Researcher: The target is an ABM domain-containing protein from Gammaproteobacteria.

Target sequence: MSTQANKPLTIVATIKAKPEHVEQVKTELLKLTAASQDDQGCIQYDLHQENANSNGFVVYEIWENNECLQQHVQSPHFQNYVQVTDGMVDEFVVTEMTVIS

Starting minibinder: GLTVTVEVTIESEEEELLDVEIRIRNTSTGRTVTRTLTVTVDKKLEFEVEVDLDDLVLEDKNGNGLLFFLIRVTVEDADGNTDTDVAAALIR

Predicted starting complex, target first:
């Protein structure tokens, strides 16, 4: 639950690719990242790969508000990412946060 | 109480009887629900299926009020040919 209407939303998305699909998932995440950085209300969208586990990825995201995040998930580029990587990902977990500093 | 409305559009060249499977997966927990139905399509059919997600939200330990679902729709004809589409939804 967010306690503020004007504070941005912080999202940490954790993706674990199947070992045999790591390179394709990485490629698709890079394409998704490039498109998502132009989405309305996207303040930050940075893709990371874990140093110790090459099949682990994290996207650090900041969105102006929930409506912008919803539009991002419904966008053609996000839905295409989901379609192309279907069956290639073992784990996808999204954590929502609010900055407190 | 949580539900999702799944909109399905099917096109065919001729009248066909098709089996439709809708599977919804909570990506945080791995839990799924499945709905199946049989439809007759003559050129184009559009319809909605309302799916109860209550079983998918049990045991969701991340508890932040934001839920991510993958919705898979598979259509199968009488010859066993299938076509599948996947979409994502984010629900509070």
């Amino acid at each position: 639950m967010s306690t503020q209407a004007n504070k941005p939303l912080t999202i940490v998305a954790t993706i674990k690719a199947k070992p045999e699909h790591v390179e394709q998932v990485k490629t698709e995440l890079l394409k998704l990242t490039a498109a998502s950085q132009d989405d309305q209300g996207c303040i930050q969208y940075d893709l990371h790969q874990e140093n110790a586990n090459s099949n682990g990825f994290v996207v650090y995201e900041i969105w102006e508000n929930n409506e912008c995040l919803q539009q991002h998930v419904q966008s053609p580029h996000f839905q295409n990412y989901v379609q192309v990587t279907d069956g290639m990902v073992d784990e996808f977990v999204v954590t929502e946060m609010t900055v407190i500093s | 109480g949580l539900t999702v409305t799944v909109e399905v559009t099917i096109e065919s060249e001729e009248e066909e009887l098709l089996d439709v499977e809708i599977r919804i997966r909570n990506t945080s927990t791995g839990r799924t629900v499945t709905r199946t139905l049989t439809v007759t399509v003559d050129k184009k059919l559009e319809f909605e299926v309302e799916v109860d997600l209550d079983d998918l939200v049990l045991e969701d330990k991340n508890g932040n009020g934001l839920l991510f679902f993958l919705i898979r729709v598979t259509v199968e004809d009488a010859d066993g040919n299938t076509d599948t589409d996947v979409a994502a939804a984010l629900i509070r």

Modeller: All structures and binding outcomes here are predictions, with no measurements behind them.

Researcher: With the starting design as the reference, what does N64E/A88Q do?

Modeller: Binder Asn64, in a loop, grazes target Val94, Thr95 and Glu96. Binder Ala88, on strand 6, rests against target Phe78, its backbone hydrogen-bonding to Gln74 and Gln79. The mutant is predicted to bind worse. Gln88 reaches target Val73, but binder Val86 loses its contacts, so the longer side chain may lift the strand.

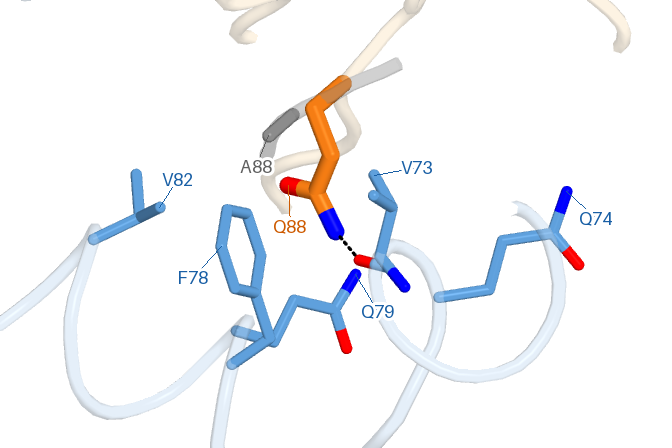
A88Q near target Val73, Phe78 and Gln79, with the old side chain gray, the new orange and target residues blue. Each close-up shows one of several predicted models, with close polar atoms joined by dashes; the description keeps to bonds found in a majority of the models.

Researcher: What about L66K/F68W?

Modeller: The binder's loop residue Leu66 touches target Glu96, and its Phe68, on strand 5, meets target Phe78 and Phe92. The calculation strongly disfavors this pair, giving no reliable binding arrangement. Tryptophan may be too bulky, or lysine a poor replacement for a nonpolar side chain.

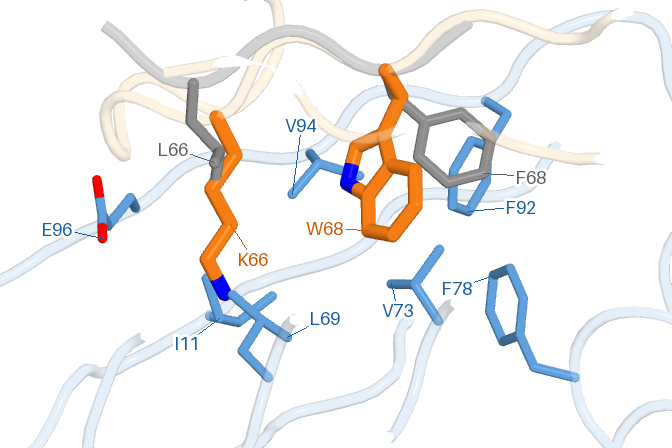
L66K/F68W overlaid on the reference pose, with target Phe78, Phe92 and Glu96.

Researcher: And L66Q/A89S?

Modeller: Binder Leu66 lies against target Glu96, while binder Ala89 only brushes target Gln74. This is computed to be unfavorable. Gln66 now touches target Val94, but binder Ala88 loses its bond to target Gln74, and binder Leu90 leaves target Val73. Strand 6 seems less well seated.

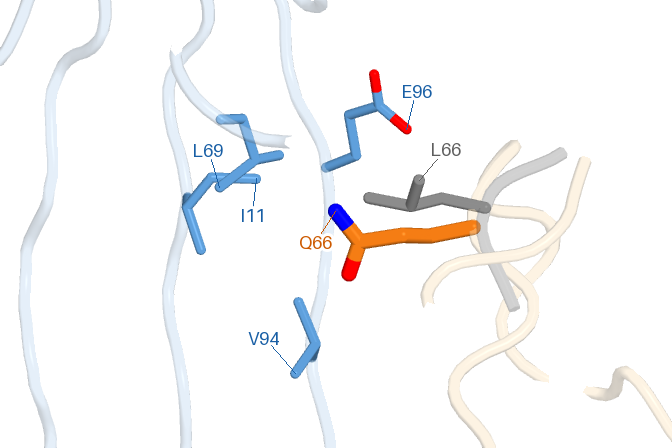
L66Q among target Leu69, Val94 and Glu96.

Researcher: How does L66R/A87L fare?

Modeller: Besides Leu66, this replaces binder Ala87, which skims target Gln79 and Val82. It is predicted to bind far worse, and the binder's placement becomes uncertain. Target Glu96 might seem to invite a positive charge, but nearby Leu69 and Val94 may prefer a hydrophobic neighbor. A87L could also be responsible.

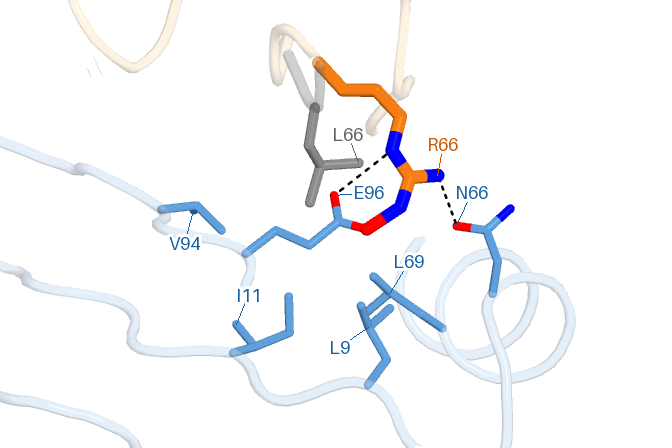
L66R with target Ile11, Leu69, Val94 and Glu96.

Researcher: What happens with T27D/R72K?

Modeller: Binder Thr27, in a loop, touches target Phe92 and hydrogen-bonds to its backbone. Binder Arg72 forms a salt bridge with target Asp86. The substitutions are predicted to be deleterious. Lys72 keeps the bridge, whereas Asp27 hardly reaches Phe92, making position 27 the likelier cause.

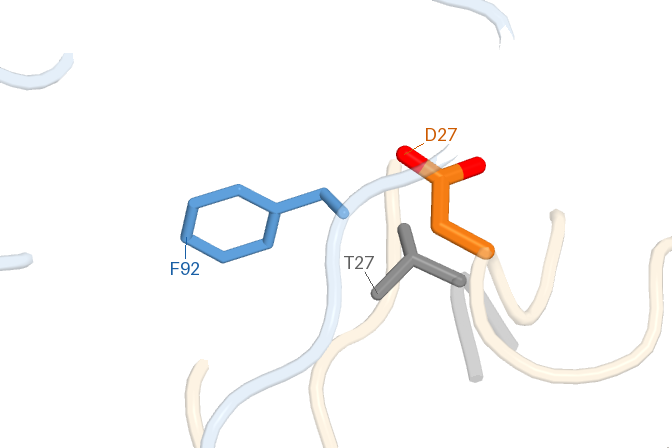
T27D beside target Phe92.

Researcher: And N64M/V86L?

Modeller: Binder Asn64 is peripheral, while binder Val86 sits against target Val82 and Asp86, its backbone bonded to Gln83. The calculation disfavors this mutant. Met64 finds no lasting partner, and Leu86 keeps the old contacts while adding packing against Gln83. The contacts don't readily explain the decline.

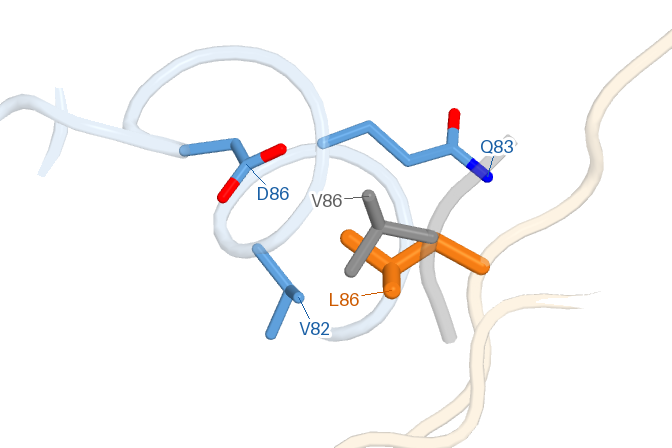
V86L with target Val82, Gln83 and Asp86.

Researcher: What does N62R/R72P do?

Modeller: Binder Asn62 has no persistent target contact, and Arg72 pairs with target Asp86. The change is computed to be highly unfavorable, leaving no dependable pose. Proline cannot form that salt bridge and lacks a backbone amide hydrogen, so it may disrupt strand 5, though its effect isn't isolated.

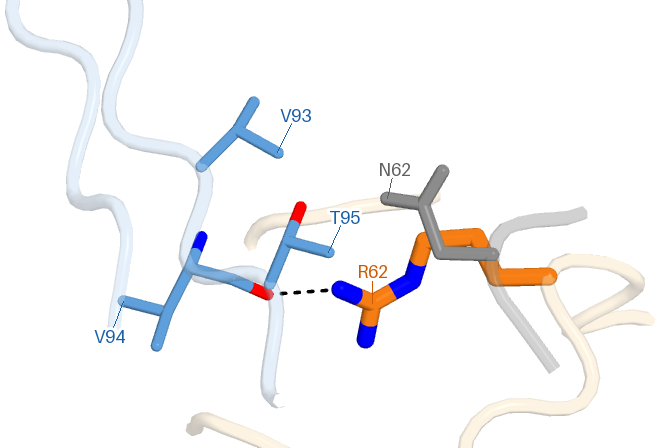
N62R near target Val93, Val94 and Thr95.

Researcher: How about F68Y/L90K?

Modeller: Binder Phe68 contacts target Phe78 and Phe92, and binder Leu90 nestles against Leu69, Gln70 and Val73 on a target helix. This mutant is predicted to bind much worse, with no trustworthy docking position. Both substitutions bring polar groups to largely hydrophobic surfaces, where burying them is probably costly.

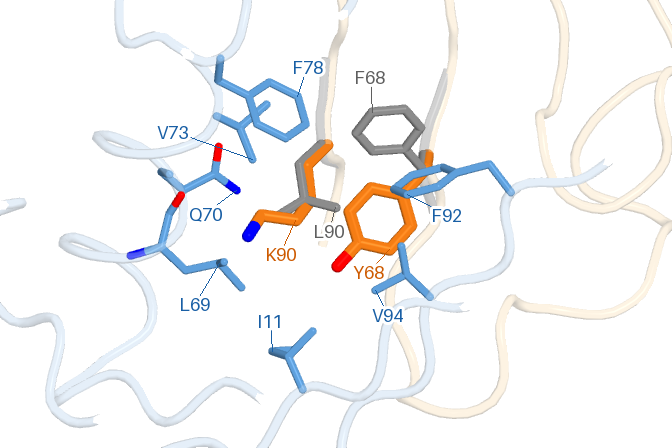
F68Y/L90K overlaid on the reference pose, with target Leu69, Val73, Phe78 and Phe92.

Researcher: And S28N/F68M?

Modeller: The binder's loop residue Ser28 grazes target Phe92, Val93 and Val94, while Phe68 lies against the target's Phe78 and Phe92. The pair is predicted to be beneficial and becomes the reference. Asn28 touches target Val93 and hydrogen-bonds to the Val94 backbone. Met68 keeps the aromatic partners and adds target Val73 and Val94, perhaps because a flexible side chain fits this patch more closely. Either substitution could supply the gain.

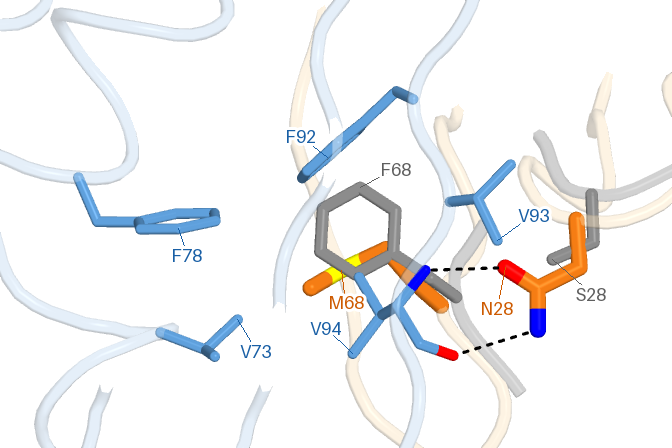
S28N/F68M with target Val73, Phe78, Phe92, Val93 and Val94.

Researcher: What about N28K/V57I?

Modeller: Binder Asn28 holds that bond to target Val94, while Val57, in the binder's helix, has no regular target partner. The mutant is strongly disfavored by the calculation. Lys28 still touches target Val93 but loses the hydrogen bond, and binder Arg92 stops packing against target Asn66. The missing bond is a plausible cause, although Ile57 could act indirectly.

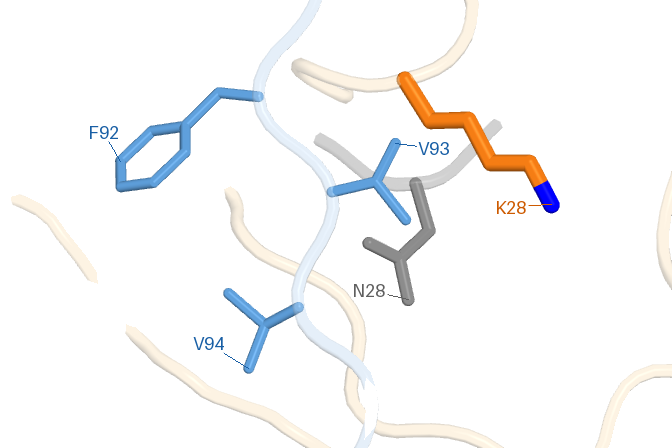
N28K beside target Phe92, Val93 and Val94.

Researcher: What comes of S12T/K61E?

Modeller: Neither of these binder loop residues consistently touches the target. The substitutions are predicted to be neutral, so the reference stays. The new side chains also lack lasting contacts, which probably explains the tolerance.

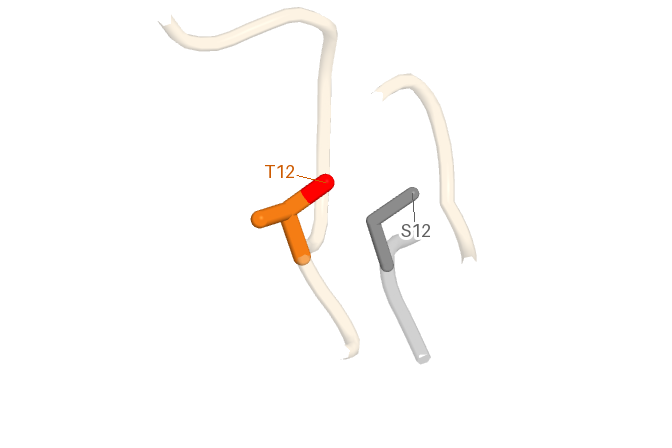
S12T, with no target residue close enough to draw.

Researcher: And V86Q/A88I?

Modeller: On binder strand 6, Val86 meets target Val82, Gln83 and Asp86, and Ala88 meets target Gln74, Phe78 and Gln79. This is computed to be very unfavorable. The pose shifts, and Gln86 trades its packing for a bond to the target's Gln79 backbone. Although Ile88 touches more of the target and binder Arg25 gains a salt bridge to Asp86, binder Asn28 and Leu90 lose their hydrogen bonds. Larger side chains may push this strand out of position.

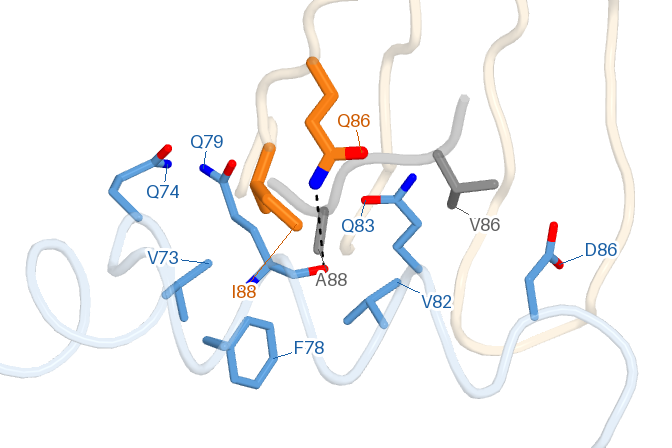
V86Q/A88I with target Val73, Phe78, Gln79 and Val82.

Researcher: How does T27V/L90H fare?

Modeller: Binder Thr27 bonds to the target's Phe92 backbone, and Leu90 covers target Leu69, Gln70 and Val73. The pair is predicted to be severely deleterious, and no clear binding mode emerges. Valine lacks threonine's hydroxyl, and histidine is more polar than leucine; either change could matter.

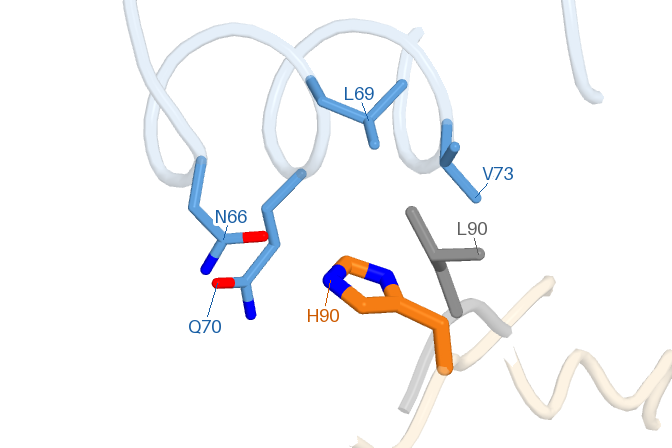
L90H among target Asn66, Leu69, Gln70 and Val73.

Researcher: What does E76T/D85V do?

Modeller: Binder Glu76 has no stable target contact, and Asp85 only brushes target Gln83. The mutant is predicted to bind about as well as the reference and isn't carried forward. Both positions remain peripheral, which may be why, although the backbone of binder Thr84 gains a bond to Gln83.

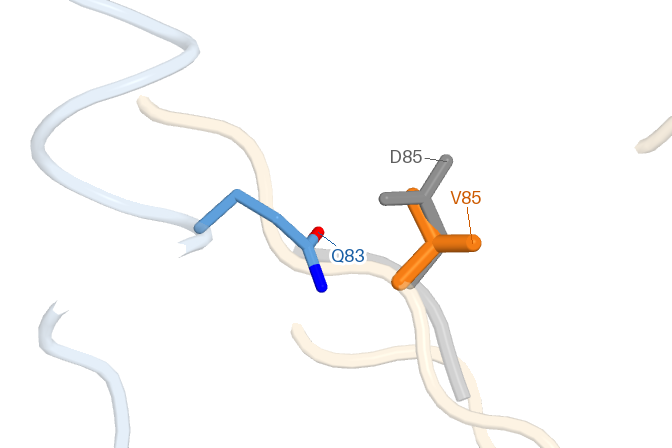
D85V beside target Gln83.

Researcher: And L67K/D85V?

Modeller: Binder Leu67, on strand 5, has no lasting target contact, and Asp85 again skims target Gln83. This combination is favored by the calculation and becomes the reference. Neither new side chain adds a contact. However, binder Lys61 bonds to target Thr95, binder Asn62 bonds to the target's Glu96 backbone, and binder Leu66 reaches target Leu69, while binder Asn28 and Met68 lose some packing. Since D85V was neutral alongside E76T, Lys67 may help by repositioning the preceding loop, but no mutant tests it alone.

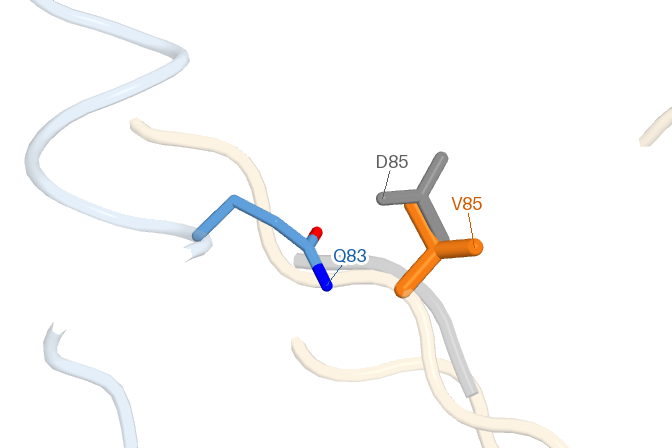
D85V with target Gln83.

Researcher: What about M68V/V85H?

Modeller: Binder Met68 spans target Val73, Phe78 and Phe92, and Val85 grazes target Gln83. The mutant is predicted to bind far worse. His85 hydrogen-bonds to Gln83, but Val68 reaches only target Phe92 and Val94, and binder Asn28, Lys61 and Asn62 lose hydrogen bonds. Valine is probably too short to span the patch.

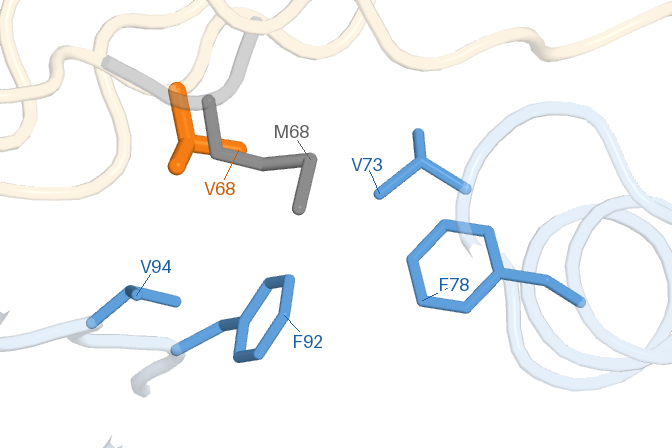
M68V among target Val73, Phe78, Phe92 and Val94.

Researcher: Which design comes out best overall?

Modeller: The one carrying S28N/L67K/F68M/D85V, which is predicted to bind far better than the start, with a confidently modelled interface.

Its sequence: GLTVTVEVTIESEEEELLDVEIRIRNTNTGRTVTRTLTVTVDKKLEFEVEVDLDDLVLEDKNGNGLKMFLIRVTVEDADGNTDTVVAAALIR

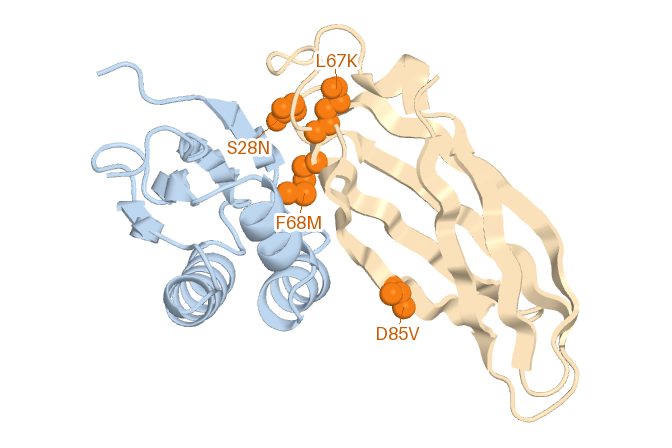
The whole final complex, target pale blue and binder pale orange, with side chains that differ from the start as orange spheres.

Researcher: What does this target want from a binder?

Modeller: The substitutions came in pairs, so preferences at single positions are inferences. The predictions favor a hydrophobic center: a flexible methionine at binder position 68 against target Val73, Phe78 and Phe92, with leucines at 66 and 90 by target Leu69 and at 70 by target Val82. They also favor compact Val86 and Ala88 on binder strand 6, whose backbone bonds to target Gln70, Gln79 and Gln83.

Around this center they favor polar partners. Binder Thr27, Asn28, Lys61 and Asn62 hydrogen-bond along the target strand from Phe92 to Glu96, and binder Arg72 and Arg92 form salt bridges with target Asp86 and Glu96, respectively.

The calculations argue against polar or charged replacements for binder Leu66 and Leu90, larger side chains at 86 and 88, tryptophan, tyrosine or valine at 68, proline at 72, and giving up the hydrogen bonds at 27 and 28.